Tuning a nanobody against a bacterial ribosomal subunit interface protein

Our target is a bacterial ribosomal subunit interface protein: MQMQINSDRNIGIDEARQAVITDSVESALGRFSEGITLLEVHLSDQNSDKKGGHDDIRCLLEARLEGHQPIAVAHRAADVDLAVEGATVRLIKLIKHSRERLREQQSQRTDPDPSAPEPEDES

Our binder starts as this nanobody, numbered sequentially along its chain: EVQLVESGGGLVQPGGSLTLSCAASGFTFSSYRMAWYRQAPGKKRELVAFINIGGRTIYMDSVKGRFTISRDNAKNSVYLQMNSLRAEDTAVYYCAAGNFARGSSSWGQGTLVTVSS

Here is the predicted structure of the unmutated complex.
Amino acid sequence: MQMQINSDRNIGIDEARQAVITDSVESALGRFSEGITLLEVHLSDQNSDKKGGHDDIRCLLEARLEGHQPIAVAHRAADVDLAVEGATVRLIKLIKHSRERLREQQSQRTDPDPSAPEPEDES
Amino acid sequence: EVQLVESGGGLVQPGGSLTLSCAASGFTFSSYRMAWYRQAPGKKRELVAFINIGGRTIYMDSVKGRFTISRDNAKNSVYLQMNSLRAEDTAVYYCAAGNFARGSSSWGQGTLVTVSS
């Protein structure tokens, strides 16, 4: 699995921070990473100068699955670590769901395309 | 309840050494990735050192070769050995714990390290 981390310039993710994010996502995925050829991590700062900037960081994960439709998830949180963690948990859930649908399709051959919907964003 | 208590900060001369400790309680320590962060006055908090559950370490460039993070799962503790200290290392140092089940927002109150002649 290859991983690319992209962030808005005002987040300022240095090399050490990128390595920590990479280690954290790979460790959490474990065996679920075997089907992923590329994982893109997009971090955006939704912060404003206004008061009360809870859930300021959005993490979007886009996974390219060998032999399957790509999947995407998003999560918003107060900081980068929480945003990455929440998005990773959602990704694992979708990988599990995608694998269950594939097994059912091999038995039935009537299932529609399950990954057509746009990425979900938590609010 | 997750609790992190940093200790070992103080005043030290340039070139000196200090060992920071962080005692953890209220969670399964061996299942958490641990880190040290620091924040100097007027600056953003920055990652200093990280250690995963398997013992892999990651350091910011400016501290590589001078700082060493370690953990002792039997004592629920993480350490930061700081050698060859410089004035720019002056900051409040925070212990942090990360877990994908709970998030990484658990911080101690911090311990002040001042490097001055």

The structures are computed rather than measured, so take every effect on binding as a prediction.

1. We begin with binder Arg33 to Leu, in CDR1, and the mutant is predicted to bind more weakly than the starting design. The arginine only grazes target Ser24, yet with leucine the nanobody cannot be placed reliably. Perhaps a purely nonpolar side chain is a poor neighbour for that hydroxyl. The starting sequence remains our working design.

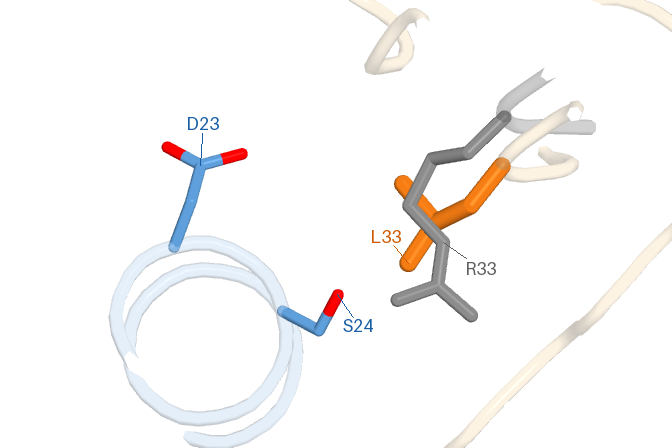
Binder Arg33 to Leu, with the old side chain gray, the new one orange, and target Asp23 and Ser24 blue. These views use one predicted model apiece and draw its polar contacts as dashes; the description keeps to bonds found in a majority of the models.

2. In CDR3, binder Phe100 to Lys is expected to reduce affinity sharply. The ring lies against target Ser24, Val25, Ala28, Val84, Glu85 and Thr88, spanning two helical stretches. Lysine yields no dependable model of the complex. A flexible, charged chain probably cannot replace a broad ring here, even with a glutamate nearby.

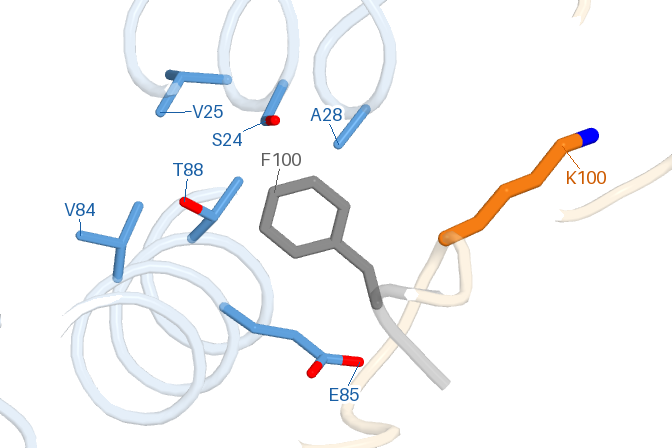
Binder Phe100 to Lys, overlaid on the earlier pose, with target Ser24, Val25, Ala28, Val84, Glu85 and Thr88.

3. With binder Arg102 to Lys, also in CDR3, the nanobody is predicted to bind more tightly. Arginine has no lasting contact, while lysine just brushes target Val89. Nearby, binder Ala101 takes over target Ala28 from Phe100, which also leaves target Thr88. Since the charge is unchanged, the benefit may come from how the loop settles. Lys102 joins the working design.

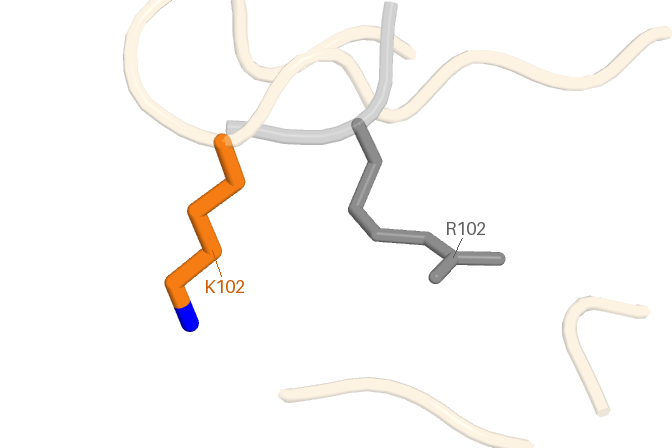
Binder Arg102 to Lys, with the old binder overlaid on the new pose and no target residue near enough to draw.

4. Next door, binder Ala101 to Leu is expected to reduce affinity. Alanine rests against target Ala28, whereas leucine finds no stable partner and Ala28 returns to binder Phe100. The spot seems to suit a small side chain, so we keep alanine.

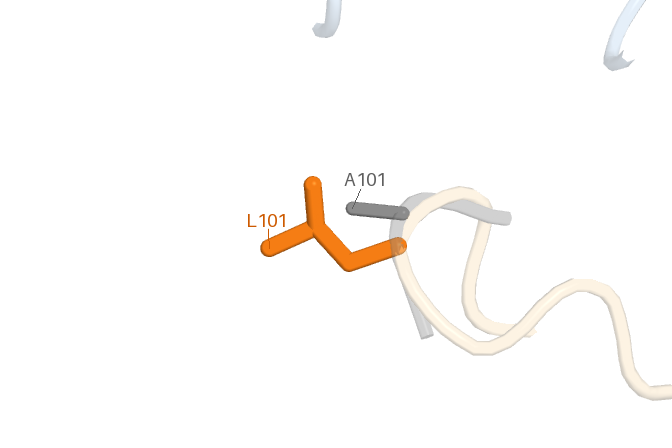
Binder Ala101 to Leu, with the old binder overlaid on the new pose and no target residue within drawing range.

5. Now take two CDR3 mutations together, binder Gly98 to Ser and Phe100 to Tyr. Predicted affinity is about the same. Position 98 makes no persistent contact either way. Tyrosine keeps the ring's contacts with target Ser24, Val84 and Glu85 and adds Ala28 and Thr88, but touching more residues brings no evident gain. The working design stays as it is.

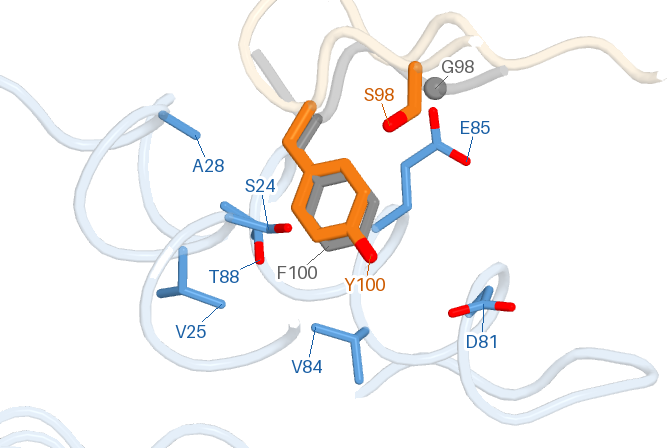
Binder Gly98 to Ser and Phe100 to Tyr, with target residues including Ser24, Ala28, Val84, Glu85 and Thr88.

6. Back in CDR1, binder Arg33 to Gln is expected to enhance affinity. In the working design, arginine leans on target Ser24. Glutamine preserves that contact and adds a hydrogen bond to it, suggesting that the shorter, neutral amide is better placed to pair with the serine. We carry Gln33 forward.

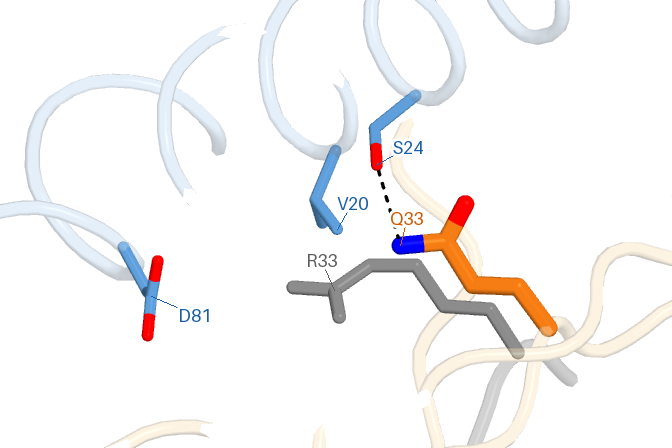
Binder Arg33 to Gln, with target Val20, Ser24 and Asp81.

7. Change binder Gly103 to His, in CDR3, and the mutant is predicted to bind much more weakly. Histidine presses against target Glu85 and Val89, which glycine only skims, and binder Phe100 regains target Thr88. However, binder Ala101 leaves target Ala28, and binder Ser105 loses its hydrogen bond to Glu85. The loop may need glycine's small size or backbone freedom, and we retain it.

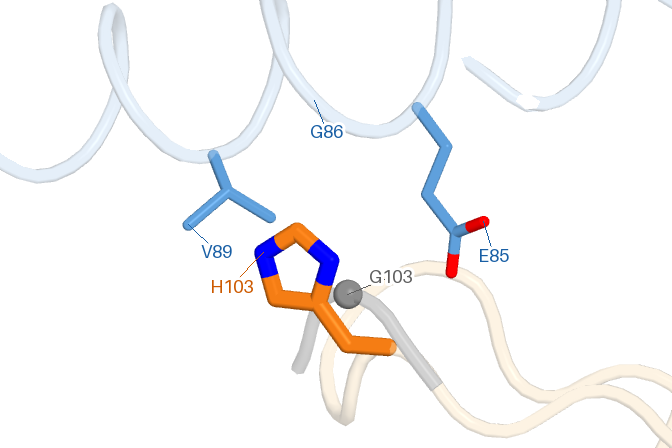
Binder Gly103 to His, with target Glu85, Gly86 and Val89.

8. We return to binder Gly98 to Ser and Phe100 to Tyr, now with Gln33 present. This mutant is predicted to bind more tightly. Ser98 still has no steady partner. Tyr100 keeps target Ser24, Val84 and Glu85, adds Thr88, and this time hydrogen bonds to the backbone of target Asp81. Its hydroxyl is a plausible source of the gain, though we cannot separate the two mutations. Notice that the same pair makes no difference alongside Arg33, so context matters. Both enter the working design.

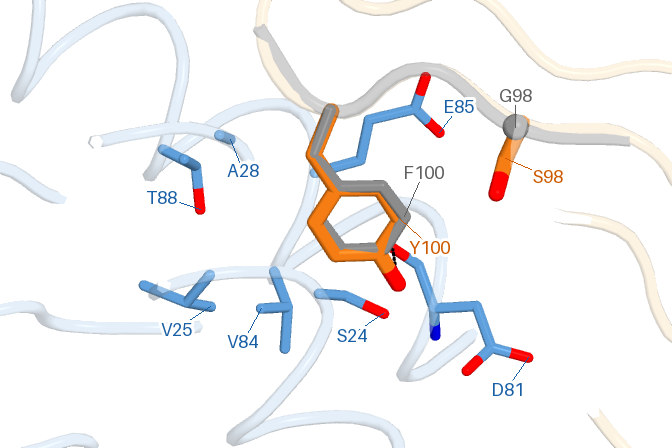
Binder Gly98 to Ser and Phe100 to Tyr, with target residues including Ser24, Asp81, Val84, Glu85 and Thr88.

9. Together, binder Tyr100 to Phe and Ala101 to Leu are expected to reduce affinity greatly. Phenylalanine retains the ring's packing and reaches target Ala28, but has no hydroxyl for the Asp81 backbone. Leucine trades alanine's firm contact with Ala28 for glancing ones with target Ala28, Val89 and Ile92. Binder Ser105 also loses its hydrogen bond to target Glu85. Either mutation could contribute, and we keep neither.

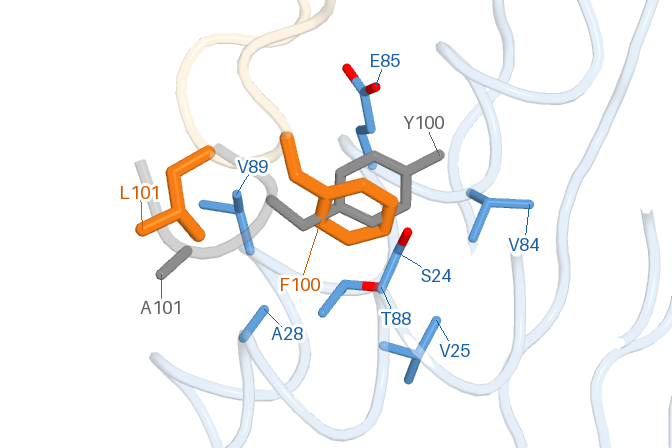
Binder Tyr100 to Phe and Ala101 to Leu, with target residues including Ser24, Ala28, Glu85 and Val89.

10. In CDR2, binder Asn52 to Arg gives a mutant predicted to bind far more weakly. A salt bridge replaces the hydrogen bond to target Asp23, and binder Lys44 gains a hydrogen bond to the backbone of target Asn10. But binder Gln33 and Phe50 lose their packing against target Ser24 and Asp23, respectively, and binder Tyr100 loses its bond to target Asp81. The longer arginine apparently makes its ion pair at its neighbours' expense. Asn52 stays.

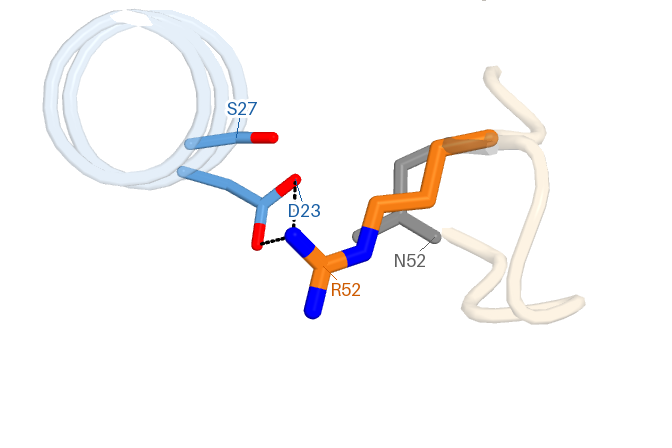
Binder Asn52 to Arg, with target Asp23 and Ser27.

11. Binder Tyr100 to Ser is expected to reduce affinity steeply. Serine offers only faint contacts where the ring covers target Ser24, Val84, Glu85 and Thr88. The bond to target Asp81 disappears, as does the backbone hydrogen bond from binder Ser104 to Glu85. A hydroxyl seems of little use here without a ring to fill the space and position it.

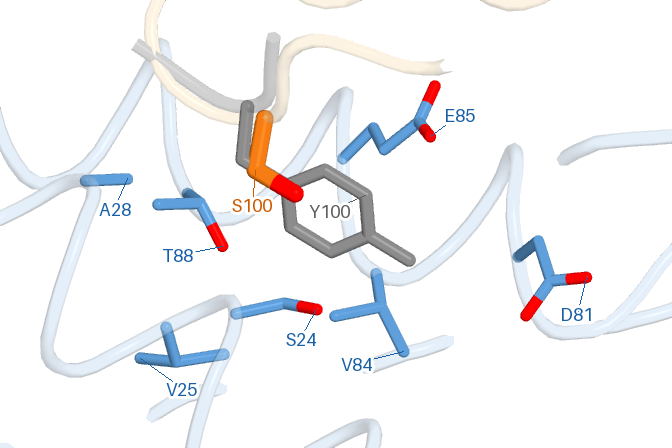
Binder Tyr100 to Ser, with target residues including Ser24, Asp81, Val84, Glu85 and Thr88.

12. With binder Ala101 to Leu and Ser104 to Lys, both in CDR3, the nanobody is predicted to bind more weakly. Leucine again merely skims target Ala28, Val89 and Ile92. Lysine keeps the backbone hydrogen bond to target Glu85 but forms no salt bridge. Binder Lys44 gains a bond to the backbone of target Asn10, while Tyr100 loses its bond to target Asp81. This fits leucine's earlier showing, although lysine's share is unknown.

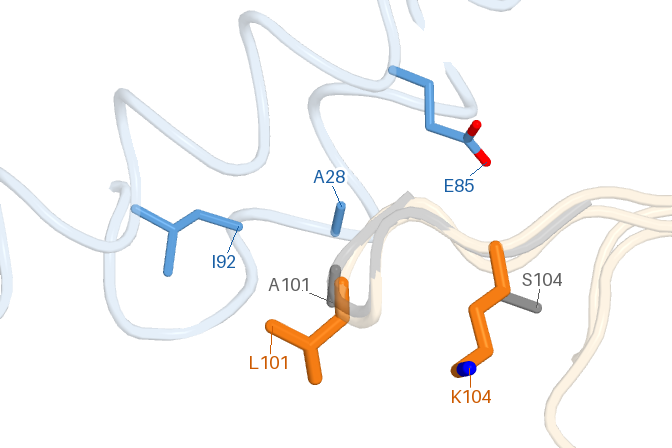
Binder Ala101 to Leu and Ser104 to Lys, with target Ala28, Glu85 and Ile92.

13. Combining binder Gln33 to Arg with Ile58 to Val, in CDR2, is expected to reduce affinity by a wide margin. Arginine still touches target Ser24 but gives up the hydrogen bond. Valine, one carbon smaller than isoleucine, still meets target Ala16, Ala19 and Val20, although binder Leu47 slips off Ala16. The lost bond and looser packing may add up.

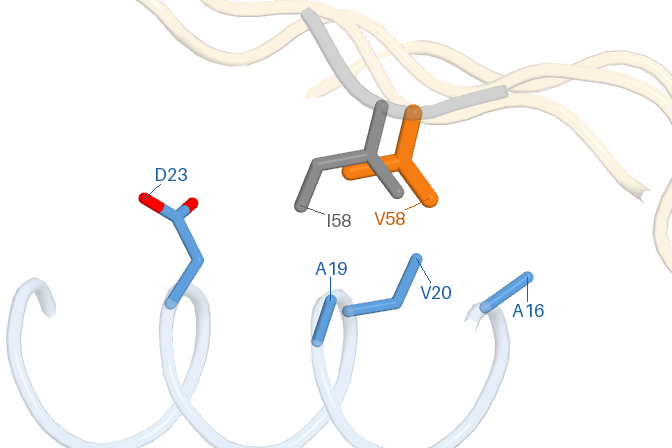
Binder Ile58 to Val, with target Ala16, Ala19, Val20 and Asp23.

14. The CDR3 mutant carrying binder Asn99 to Lys and Ser104 to His is predicted to bind more weakly. Lysine, like asparagine, hardly reaches target Glu85. With histidine, position 104 loses its backbone hydrogen bond to that glutamate, and binder Tyr100 lets go of target Asp81. Losing a backbone bond after side chain changes suggests that the loop shifts, but we cannot say which mutation moves it.

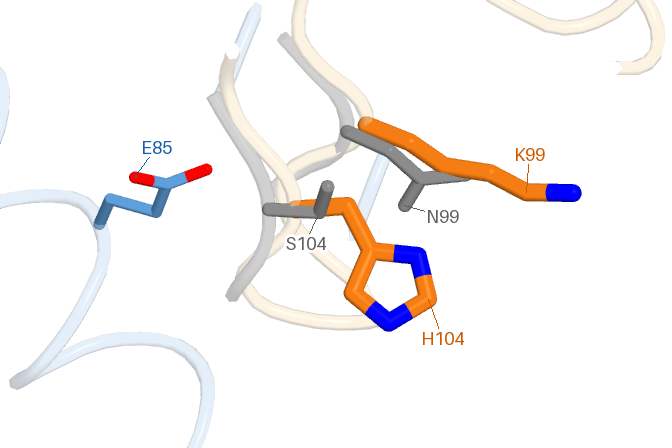
Binder Asn99 to Lys and Ser104 to His, with target Glu85.

15. Next come binder Gln33 to Asp and Tyr100 to Phe, a pair expected to reduce affinity severely. The original residues hydrogen bond to target Ser24 and the Asp81 backbone, while the mutant has no trustworthy bound arrangement to inspect. Aspartate might be repelled by target Asp23 and Asp81, and phenylalanine lacks the hydroxyl, but these are inferences from chemistry.

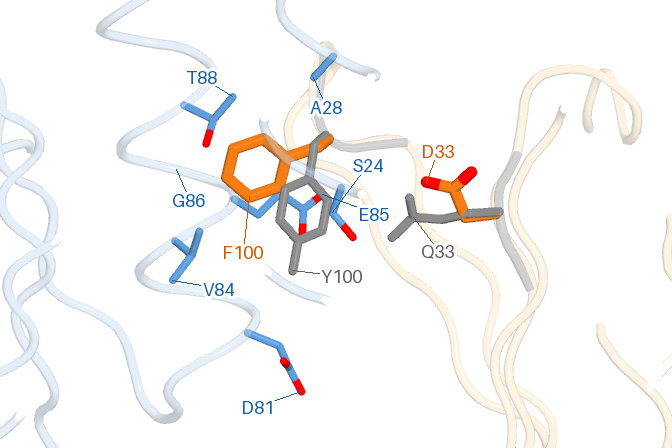
Binder Gln33 to Asp and Tyr100 to Phe, overlaid on the earlier pose, with target residues including Ser24, Asp81 and Glu85.

16. Change binder Ile58 to Leu, and the nanobody is predicted to bind more weakly. Leucine holds target Ala19 and Val20 but loses Ala16. Binder Leu47 loses Ala16 too, and the bond from Tyr100 to target Asp81 goes. These isomers have the same size, so the position of the branch probably matters against this helix.

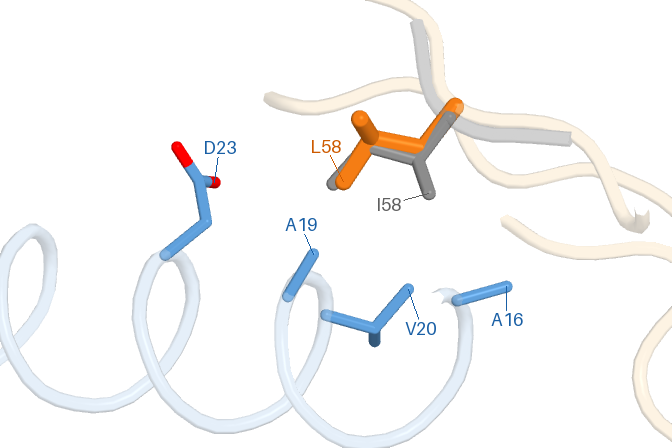
Binder Ile58 to Leu, with target Ala16, Ala19, Val20 and Asp23.

17. Also in CDR2, binder Phe50 to Thr is expected to reduce affinity greatly. The ring covers target Val20 and Asp23, whereas threonine reaches only Val20. Binder Ile58 picks up Asp23 and binder Met60 meets target Ala16, but Leu47 and Ile58 both leave that alanine, and binder Gln33 loses its packing against target Ser24. The large ring appears to hold the surrounding contacts in register.

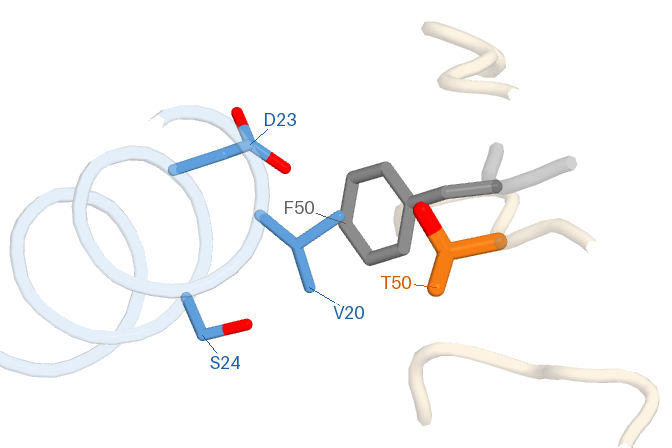
Binder Phe50 to Thr, with target Val20, Asp23 and Ser24.

The best design overall is mutant 8, which carries Arg33 to Gln, Gly98 to Ser, Phe100 to Tyr and Arg102 to Lys. Its interface is modelled with confidence, and it is predicted to bind far more tightly than the starting nanobody.

Here is its sequence: EVQLVESGGGLVQPGGSLTLSCAASGFTFSSYQMAWYRQAPGKKRELVAFINIGGRTIYMDSVKGRFTISRDNAKNSVYLQMNSLRAEDTAVYYCAASNYAKGSSSWGQGTLVTVSS

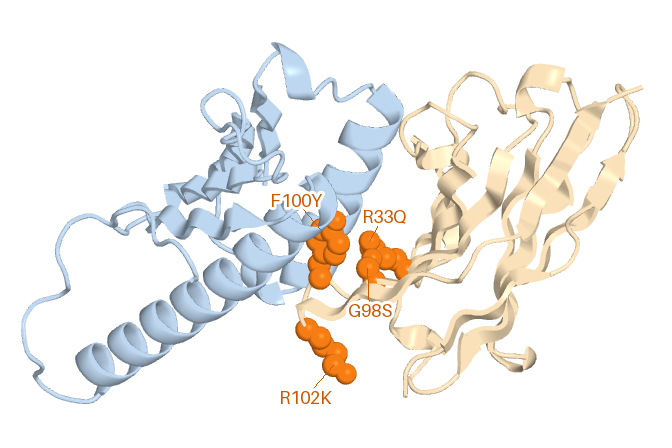
The whole final complex, with the target pale blue, the binder pale orange, and side chains that differ from the start as orange spheres.

So what does this target want? The predictions favor an aromatic ring at binder position 100, spanning target Ser24, Val84, Glu85 and Thr88. They prefer tyrosine, bonded to the Asp81 backbone, when it comes with binder Ser98 and with Gln33 bonded to Ser24. Around it, they favor a small Ala101, a flexible Gly103 and lysine over arginine at 102, with Ser105 and the Ser104 backbone bonding to target Glu85.

Along the target helix from Ala16 to Asp23, they favor the binder's bulky Phe50 and beta-branched Ile58 beside Leu47, and a compact, polar Asn52 sharing Asp23 with Arg56. In the framework, binder Tyr37 hydrogen bonds to target Asp81 and Arg45 forms a salt bridge with target Asp79, though no mutant tests these.

The predictions argue against removing the rings at binder positions 50 and 100, enlarging 52, 101 or 103, or placing leucine at 33 or 58. They also caution against chasing a new contact, even a salt bridge, when it disturbs those already in place.